# Antibody Fv changes against a bacterial carrier domain-containing protein

Target, a bacterial carrier domain-containing protein: MEQKIIGIILHEVSELNEQLDHKVAIENGENAGLYGLTGVLDSLGLVTLIVAVEQAIEDELGLAISLADERAMSQKNSPFRTIGTLADYIVKVSQEEA

Starting Fv, with VH and VL each numbered sequentially: VH: QVQLQESGPGLVKPSETLSLTCTVSGGSIDEGISLWGWIRQPPGKGLEWIGSIIVRIRIGYNPSLKSRVTISVDTSKNQFSLKMNSMTAADTAVYYCARLPLVGRSGGGLGSHHDGAYWGQGTLVTVSS VL: QSALTQPPSVSGAPGQRVAISCTGSSADIGEIDEVHWYQQLPRTAPKLLIYGNSNRPSGVPDRFSGSQSGTSASLVITGLQPEDEADYFCQSHLGFPIIKVFGTGTKVTVL

In silico complex, binder last:
Amino acid sequence: MEQKIIGIILHEVSELNEQLDHKVAIENGENAGLYGLTGVLDSLGLVTLIVAVEQAIEDELGLAISLADERAMSQKNSPFRTIGTLADYIVKVSQEEA
Amino acid sequence: QVQLQESGPGLVKPSETLSLTCTVSGGSIDEGISLWGWIRQPPGKGLEWIGSIIVRIRIGYNPSLKSRVTISVDTSKNQFSLKMNSMTAADTAVYYCARLPLVGRSGGGLGSHHDGAYWGQGTLVTVSS
Amino acid sequence: QSALTQPPSVSGAPGQRVAISCTGSSADIGEIDEVHWYQQLPRTAPKLLIYGNSNRPSGVPDRFSGSQSGTSASLVITGLQPEDEADYFCQSHLGFPIIKVFGTGTKVTVL
Repeated sequence: MEQKIIGIILHEVSELNEQLDHKVAIENGENAGLYGLTGVLDSLGLVTLIVAVEQAIEDELGLAISLADERAMSQKNSPFRTIGTLADYIVKVSQEEA
Repeated sequence: QVQLQESGPGLVKPSETLSLTCTVSGGSIDEGISLWGWIRQPPGKGLEWIGSIIVRIRIGYNPSLKSRVTISVDTSKNQFSLKMNSMTAADTAVYYCARLPLVGRSGGGLGSHHDGAYWGQGTLVTVSS
Repeated sequence: QSALTQPPSVSGAPGQRVAISCTGSSADIGEIDEVHWYQQLPRTAPKLLIYGNSNRPSGVPDRFSGSQSGTSASLVITGLQPEDEADYFCQSHLGFPIIKVFGTGTKVTVL
């Protein structure tokens, strides 16, 4: 499941990169910065990515999850900072809702 | 140009439910990714974010108000609404609806799509017995 | 009641420069980004003045400027004019962009 989730995120980031001036460095794998001061996405970019990832997880894994709720409130410990932190968060959320 | 107008009662009794509606003109509330919010301001005090919605995508609420707040949308009327239960005197405030910024740091197809902010004129809601 | 900390008031004579700070005030806010600034004239709704840390909407004079570094953002008004007497609020977001937080507000007085 973790490898599938990482693959889904990488695919959706790769698609979004086609629209970005400053691309996410997907070659860095799980360490690639997404959002925050070290990330490349702005708020519109992050919302776009999260919606696409949620849809892809439902399509490929049959899981209807929500990634943008009060559990993701902290900027300091945000799950959206890197591809790796996002993948870990999705695994955690999918286990809690299974 | 997008314009917003609040409507609803100006007086609410303690323990009752506030219902406010924001009517949007000059643009569609479900076009693209746009952030629509409710904000309040007690007299002589600062702004408090109540909640926001991106239509058909996400709703977010202020954690301190979440248990008693609901935001809803009627796309056929181009409106979004606030419902706040269990009103008290501490909830007396001017209530605003707004399109809040959801903007980028640089250009690149995404960064400037929703770079404006528009506010309604505000409506005073008094909670009094 | 998360809030960004602003000074309660600042003052300046016409023509002078004033600056307003906006600082994350809790462990959960930390570093701030995508800071917006609003001007609120007496008995009116807030008006967007600066968005995305430093961008001015059309129609906002260039004597208003914004910047951000680390846990703090700043609004600077140069060439202060009588009509600038107003309340000013910063705004940012928490972990996900839909979750907003406002600053405590700063009254600017023109002497």

All structures and effects on binding come from a computer model, and none is measured.

## CDR-H3 and the light-chain loops

The first mutant combines VH S106N, G108R and L110G with VL I99F, and predicted binding is greatly improved. VH N106, unlike the serine, lies against target L20 and H22 and hydrogen-bonds to the backbone of D21, H22 and V40. VH R108 trades a backbone bond to target D21 for one to Q19, while VH G110 gives up the leucine's packing. VL F99 extends from target M73 to A68 and D69. No single change can be credited, and all four enter the working design.

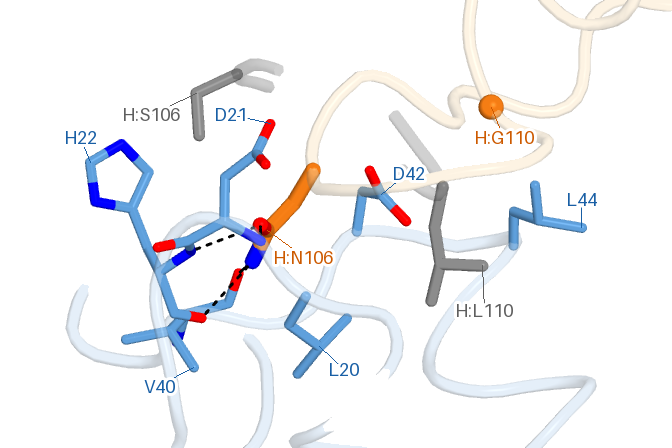
VH S106N and L110G near target L20, H22, V40 and L44, with the old binder laid onto the new pose, old side chains gray, new ones orange and target residues blue. Only one of the repeated predictions is pictured each time, with dashes for its possible hydrogen bonds; the text goes by what most predictions agree on, which may be fewer bonds.

With VL G30E, E31Q, G95M and F99L, computed binding goes down sharply. VL E30 gains a salt bridge to target R81, and VL M95 meets target A72, Q75 and S78. However, VL L99 holds only target D69, losing A68 and M73. The missing ring may outweigh the additions.

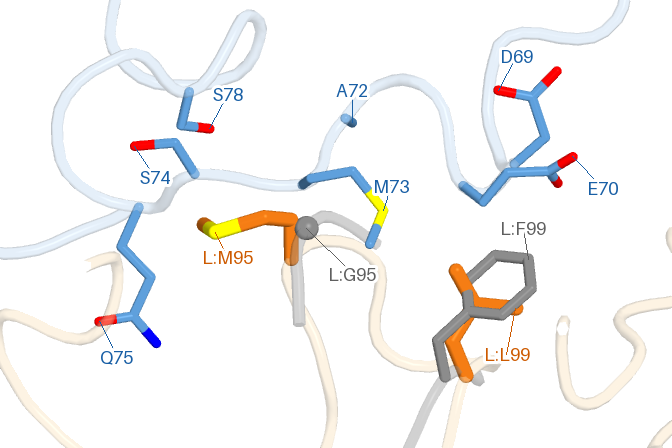
VL G95M and F99L beside target D69, A72, M73, Q75 and S78.

VH L102F and G107D with VL D33G and F96A give a large predicted loss. VL F96 covers a hydrophobic patch of target L46, V47, I50, A68 and F80, whereas alanine reaches only A68 and F80, a likely cost. VL G33 also loses target L37, and VH D107 loses the backbone bond to target D21, although VH F102 adds target V47.

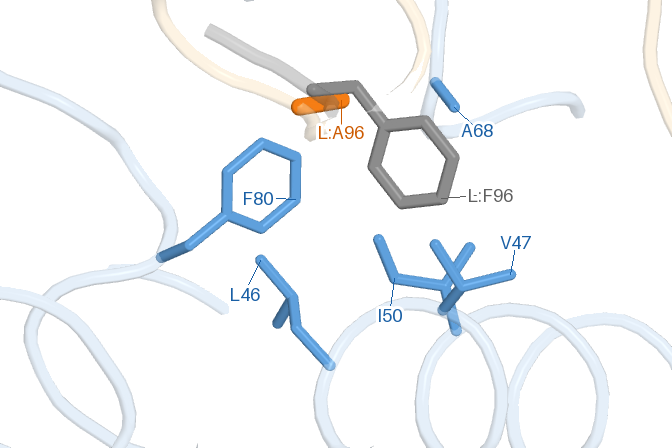
VL F96A with target L46, V47, I50, A68 and F80.

A mutant carrying VH I59T, N106S and R108G with VL F99I scores far below the working design. VH 59 has no stable target contact in either form. The reversions remove the VH N106 hydrogen bonds and the VL F99 packing, and neighbouring CDR-H3 backbone bonds go too. VH G110 is still present, so it probably does not explain the earlier gain alone.

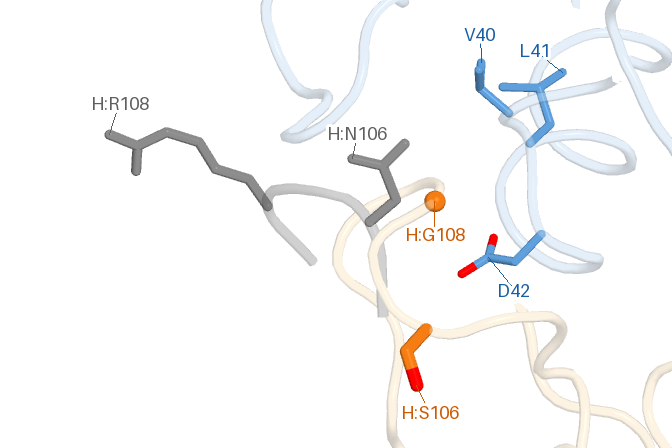
VH N106S and R108G near target V40, L41 and D42, with the old binder superimposed on the new pose.

VH R105N, N106D and G107A with VL F99Y leave predicted binding about unchanged, and the working design stays. VH N105 keeps the bond to target D42, which uses the binder's backbone. VH D106 bonds to target H22 but loses the wider network and brings a negative charge near D21. VL Y99 preserves the ring packing and adds hydrogen bonds to the target backbone at A68, D69 and E70, possibly offsetting those losses.

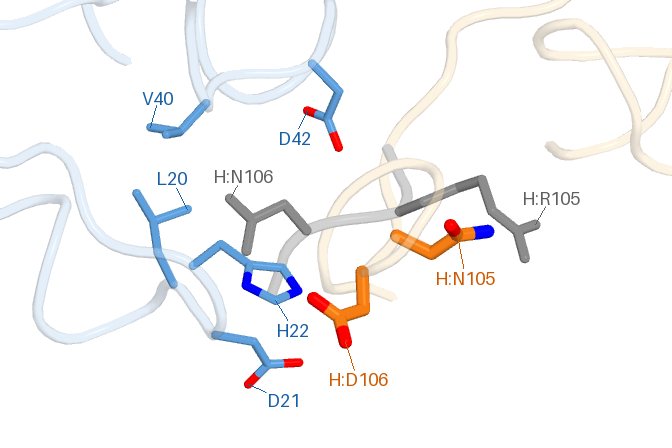
VH N106D and R105N beside target D21, H22, V40 and D42.

For VH R108Y with VL S26N, E34D and P97Y, predicted binding is strongly reduced. VH Y108 finds new packing on target L16, Q19, L44 and T48, but the shorter VL D34 no longer bonds to the backbone of target S43. VL Y97 leaves target S43 and L46 for V47, and VL F96 loses target L46 and V47. The proline may help position its aromatic neighbour.

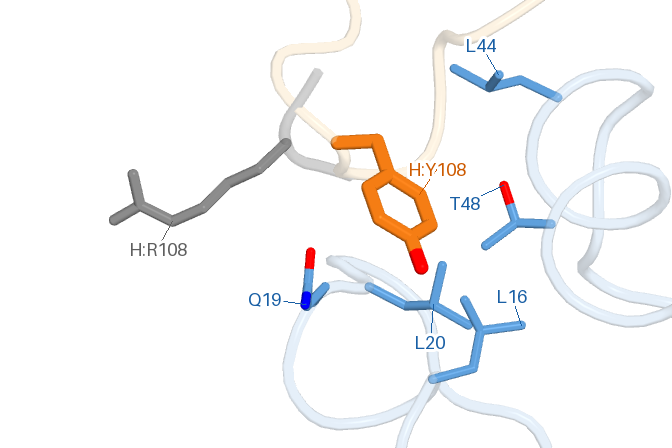
VH R108Y among target L16, Q19, L20, L44 and T48.

## CDR-H2 and the loops around the target helices

The mutant with VH R58Y, G104Y and R105Y plus VL G95F scores about level with the working design and is not kept. VH Y58 replaces the salt bridge to target E54 with a hydrogen bond and adds packing on V47 and V51. VH Y104 and Y105 rest on target L44 and D42 respectively, and VL F95 lies along target Q75 and N77 to F80. The contacts do not explain why this extra packing brings no gain.

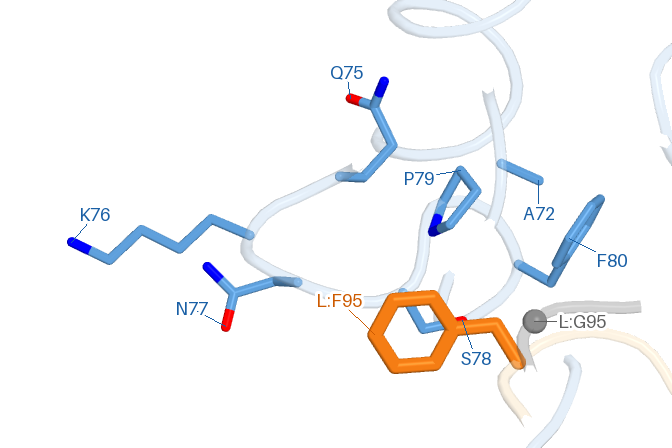
VL G95F with target A72 and the loop from Q75 to F80.

VH G104N with VL E31I, L94M and F99E sends computed binding far down. VH N104 gains target L44, but VL I31 loses target L37 and VL M94 loses target M73. VL E99 keeps target M73 without A68 or D69. A carboxylate is probably a poor substitute for a ring beside the target's acidic D69 and E70.

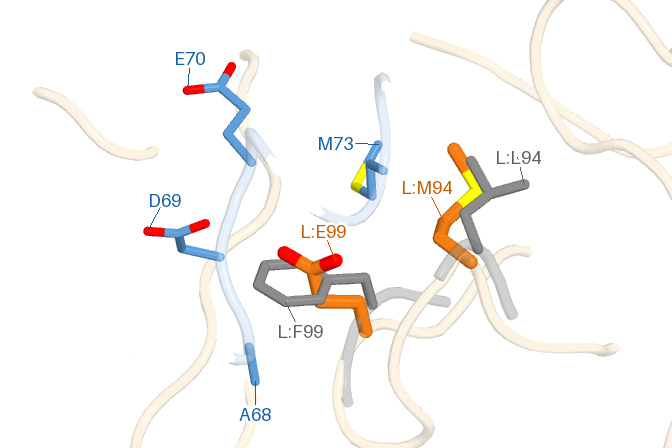
VL F99E and L94M near target A68, D69, E70 and M73.

Combining VH R58K and G107D with VL E31L and L94Y gives a predicted loss. VH K58 preserves the salt bridge to target E54, and VL Y94 stays on target M73. The cost may lie elsewhere: VL L31 loses target L37, and the backbone bonds from VH 107 to target D21 and from VH V103 to target S43 disappear.

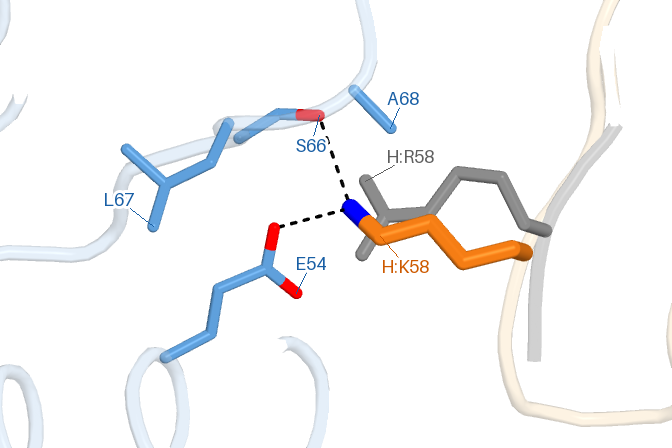
VH R58K beside target E54, S66, L67 and A68.

With VH R58F and VL E34F, G95R and P97V, the Fv scores far below the working design. It adopts a different pose, with VH F58 on target S43 and L44 and VL R95 on target Q19. The phenylalanine side chains cannot supply the former polar links to target E54 and S43, which may have helped orient the binder.

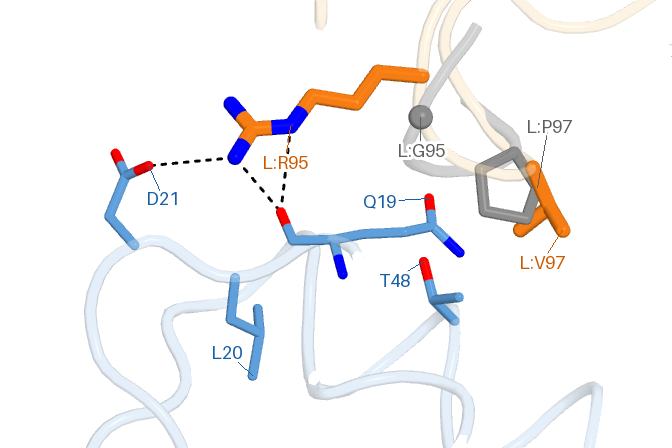
VL G95R and P97V near target Q19, L20, D21 and T48, with the old binder laid onto the new pose.

VH R58W, R108L and H114Y with VL P97T reduce predicted binding. VH W58 gives up the salt bridge to target E54 and moves onto V47, I50 and F80, a patch that VL F96 already uses. VL T97 exchanges target S43 and L46 for Y35 and M73. New packing by VH L108 around target L16 and L20 apparently does not compensate.

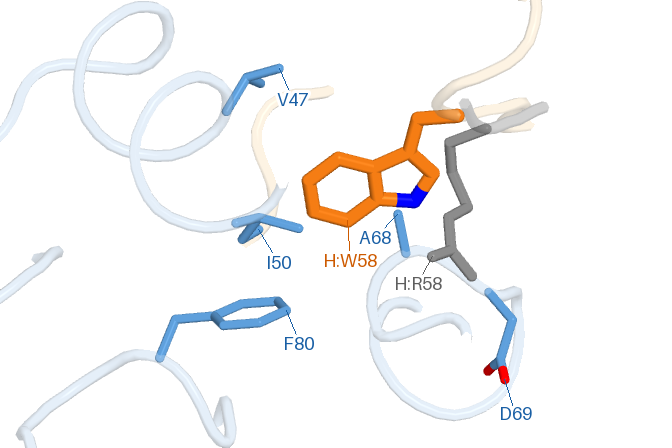
VH R58W with target V47, I50, A68 and F80, the old binder overlaid on the new pose.

Computed binding for VH I57W and R58E with VL D28N and F99L goes down. VH W57 makes fuller contact with target V51, but VH E58 now faces target E54 with a like charge. VL L99 again loses target A68 and M73. Both repulsion and thinner packing are plausible causes.

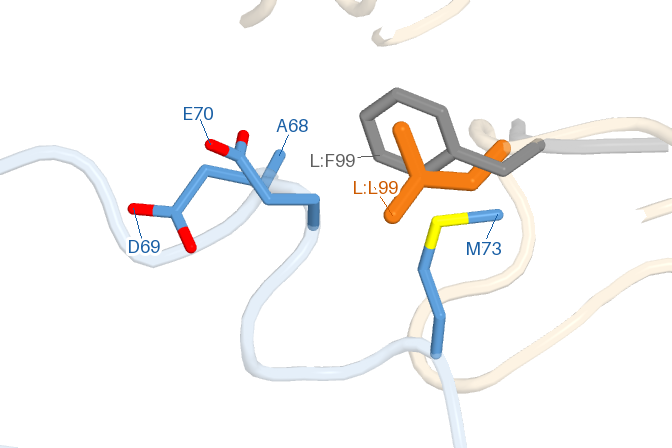
VL F99L beside target A68, D69, E70 and M73.

## CDR-L1, CDR-L3 and their heavy-chain neighbours

VH G107P with VL E31L, H93W and P97I brings a large predicted loss. VH P107, which has no amide hydrogen and restricts the loop's shape, loses the backbone bond to target D21, and VH V103 loses its bond to target S43. VL L31 leaves target L37, and VL I97 trades target L46 for V47. VL W93 keeps the hydrogen bond to target Y35, making it a less obvious cause.

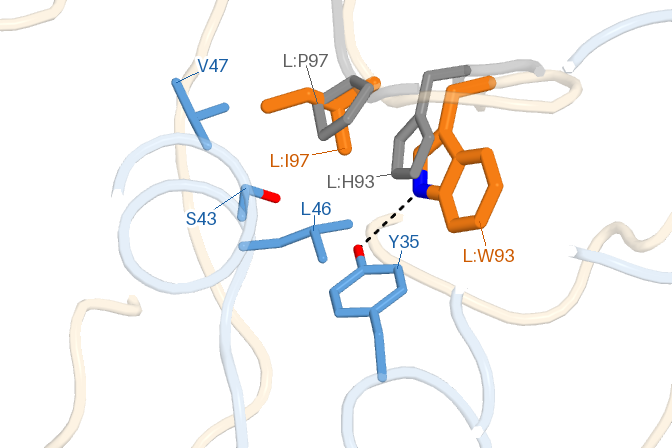
VL P97I and H93W with target Y35, S43, L46 and V47.

With VH I33F and VL G30E, D33I and G95N, computed binding goes up. Where glycine only grazed the target, VL N95 hydrogen-bonds to the backbone of target A72, M73 and Q75, as a small amide is well suited to do. VL I33 spreads from target L37 to Y35 and G36, and VH F33 adds target T48 to L44 and V47. VL E30 makes only glancing contact. The contributions cannot be separated, and all four changes join the working design.

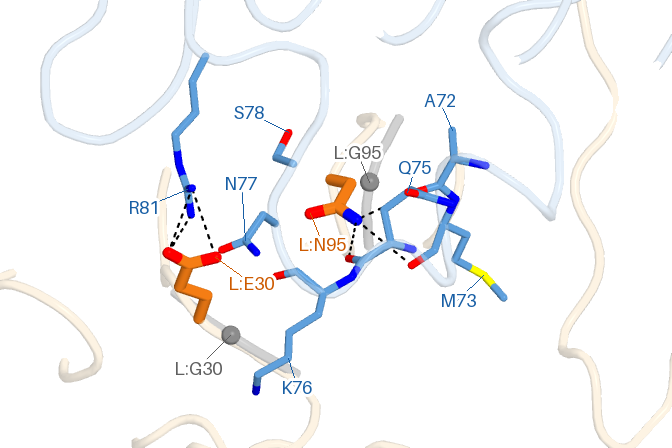
VL G95N and G30E near target A72, M73, Q75, S78 and R81.

Against this updated working design, VH I54T, V103F and R108Q with VL F96H give a predicted loss. VH F103 keeps the backbone bonds to target S43 and L44, and VH Q108 gains one to target Q19. However, VH T54 loses target V47, and VL H96 loses target L46 and V47. More polar side chains seem poorly matched to this hydrophobic helix face.

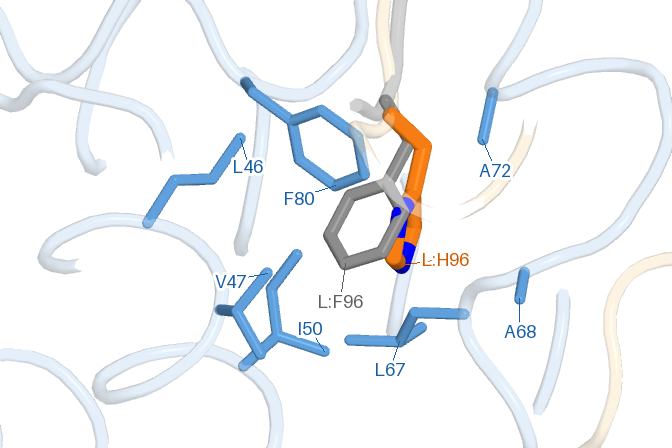
VL F96H among target L46, V47, I50, A68, A72 and F80.

VH I54S with VL E34L, F96M and F99I scores far below the working design. The model cannot place this Fv reliably, so its new contacts cannot be interpreted. The replaced side chains had engaged target S43, the patch around V47 and the stretch from A68 to M73, and disturbing these together may leave too little to anchor the binder.

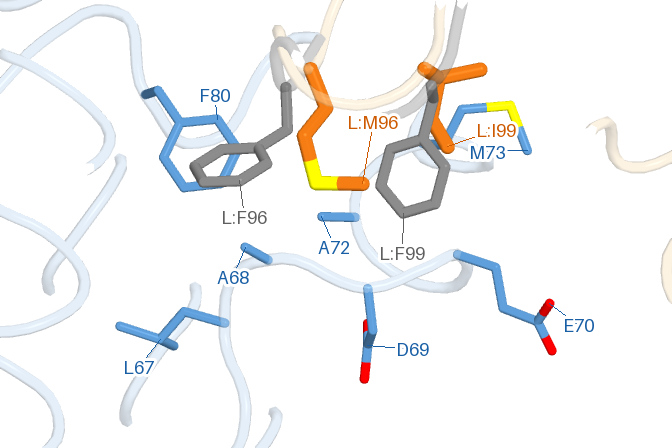
VL F96M and F99I with target A68, D69, E70, M73 and F80.

## The interface as a whole

The best design carries VH I33F, S106N, G108R and L110G with VL G30E, D33I, G95N and I99F. Its predicted binding is far above that of the start, and its interface is modelled with confidence.

Final sequence: VH: QVQLQESGPGLVKPSETLSLTCTVSGGSIDEGFSLWGWIRQPPGKGLEWIGSIIVRIRIGYNPSLKSRVTISVDTSKNQFSLKMNSMTAADTAVYYCARLPLVGRNGRGGGSHHDGAYWGQGTLVTVSS VL: QSALTQPPSVSGAPGQRVAISCTGSSADIEEIIEVHWYQQLPRTAPKLLIYGNSNRPSGVPDRFSGSQSGTSASLVITGLQPEDEADYFCQSHLNFPIFKVFGTGTKVTVL

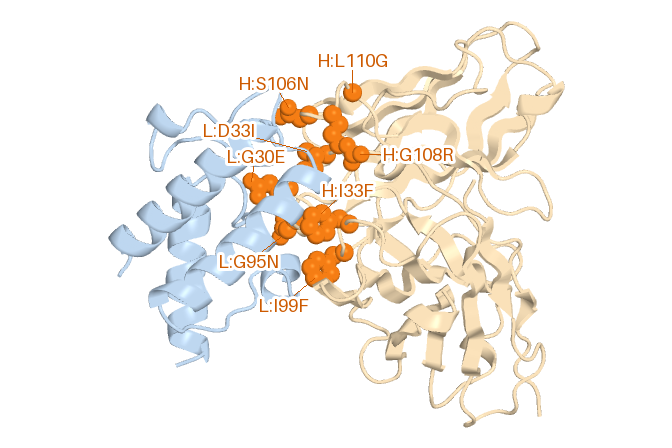
The whole final complex, with the target pale blue, the binder pale orange and side chains that differ from the start as orange spheres.

Because every mutant carries several changes, preferences at single positions are inferences. The predictions favor aromatic anchors in CDR-L3: phenylalanine at VL 96 on target L46, V47, I50 and F80, and phenylalanine or tyrosine at VL 99 over target A68, D69 and M73. Proline is favored at VL 97, while VH F33, VH I54 and VL I33 provide further hydrophobic packing.

Around this core, they favor polar groups matched to the target. Asparagines at VH 106 and VL 95 bond to exposed backbone, VL E34 engages target S43, and VL E31 reaches target L37 and R81. Arginine at VH 58 pairs with target E54, with tyrosine apparently tolerated. CDR-H3 also binds through its own backbone and seems to prefer a small residue, glycine or perhaps alanine, at VH 107.

The predictions disfavor giving up the VL 96 or VL 99 anchors, replacing VL E31, E34 or P97, putting a small polar residue at VH 54, and placing an acid at VH 58 or VL 99. Extra bulk elsewhere does not reliably improve predicted binding, even when it adds contacts.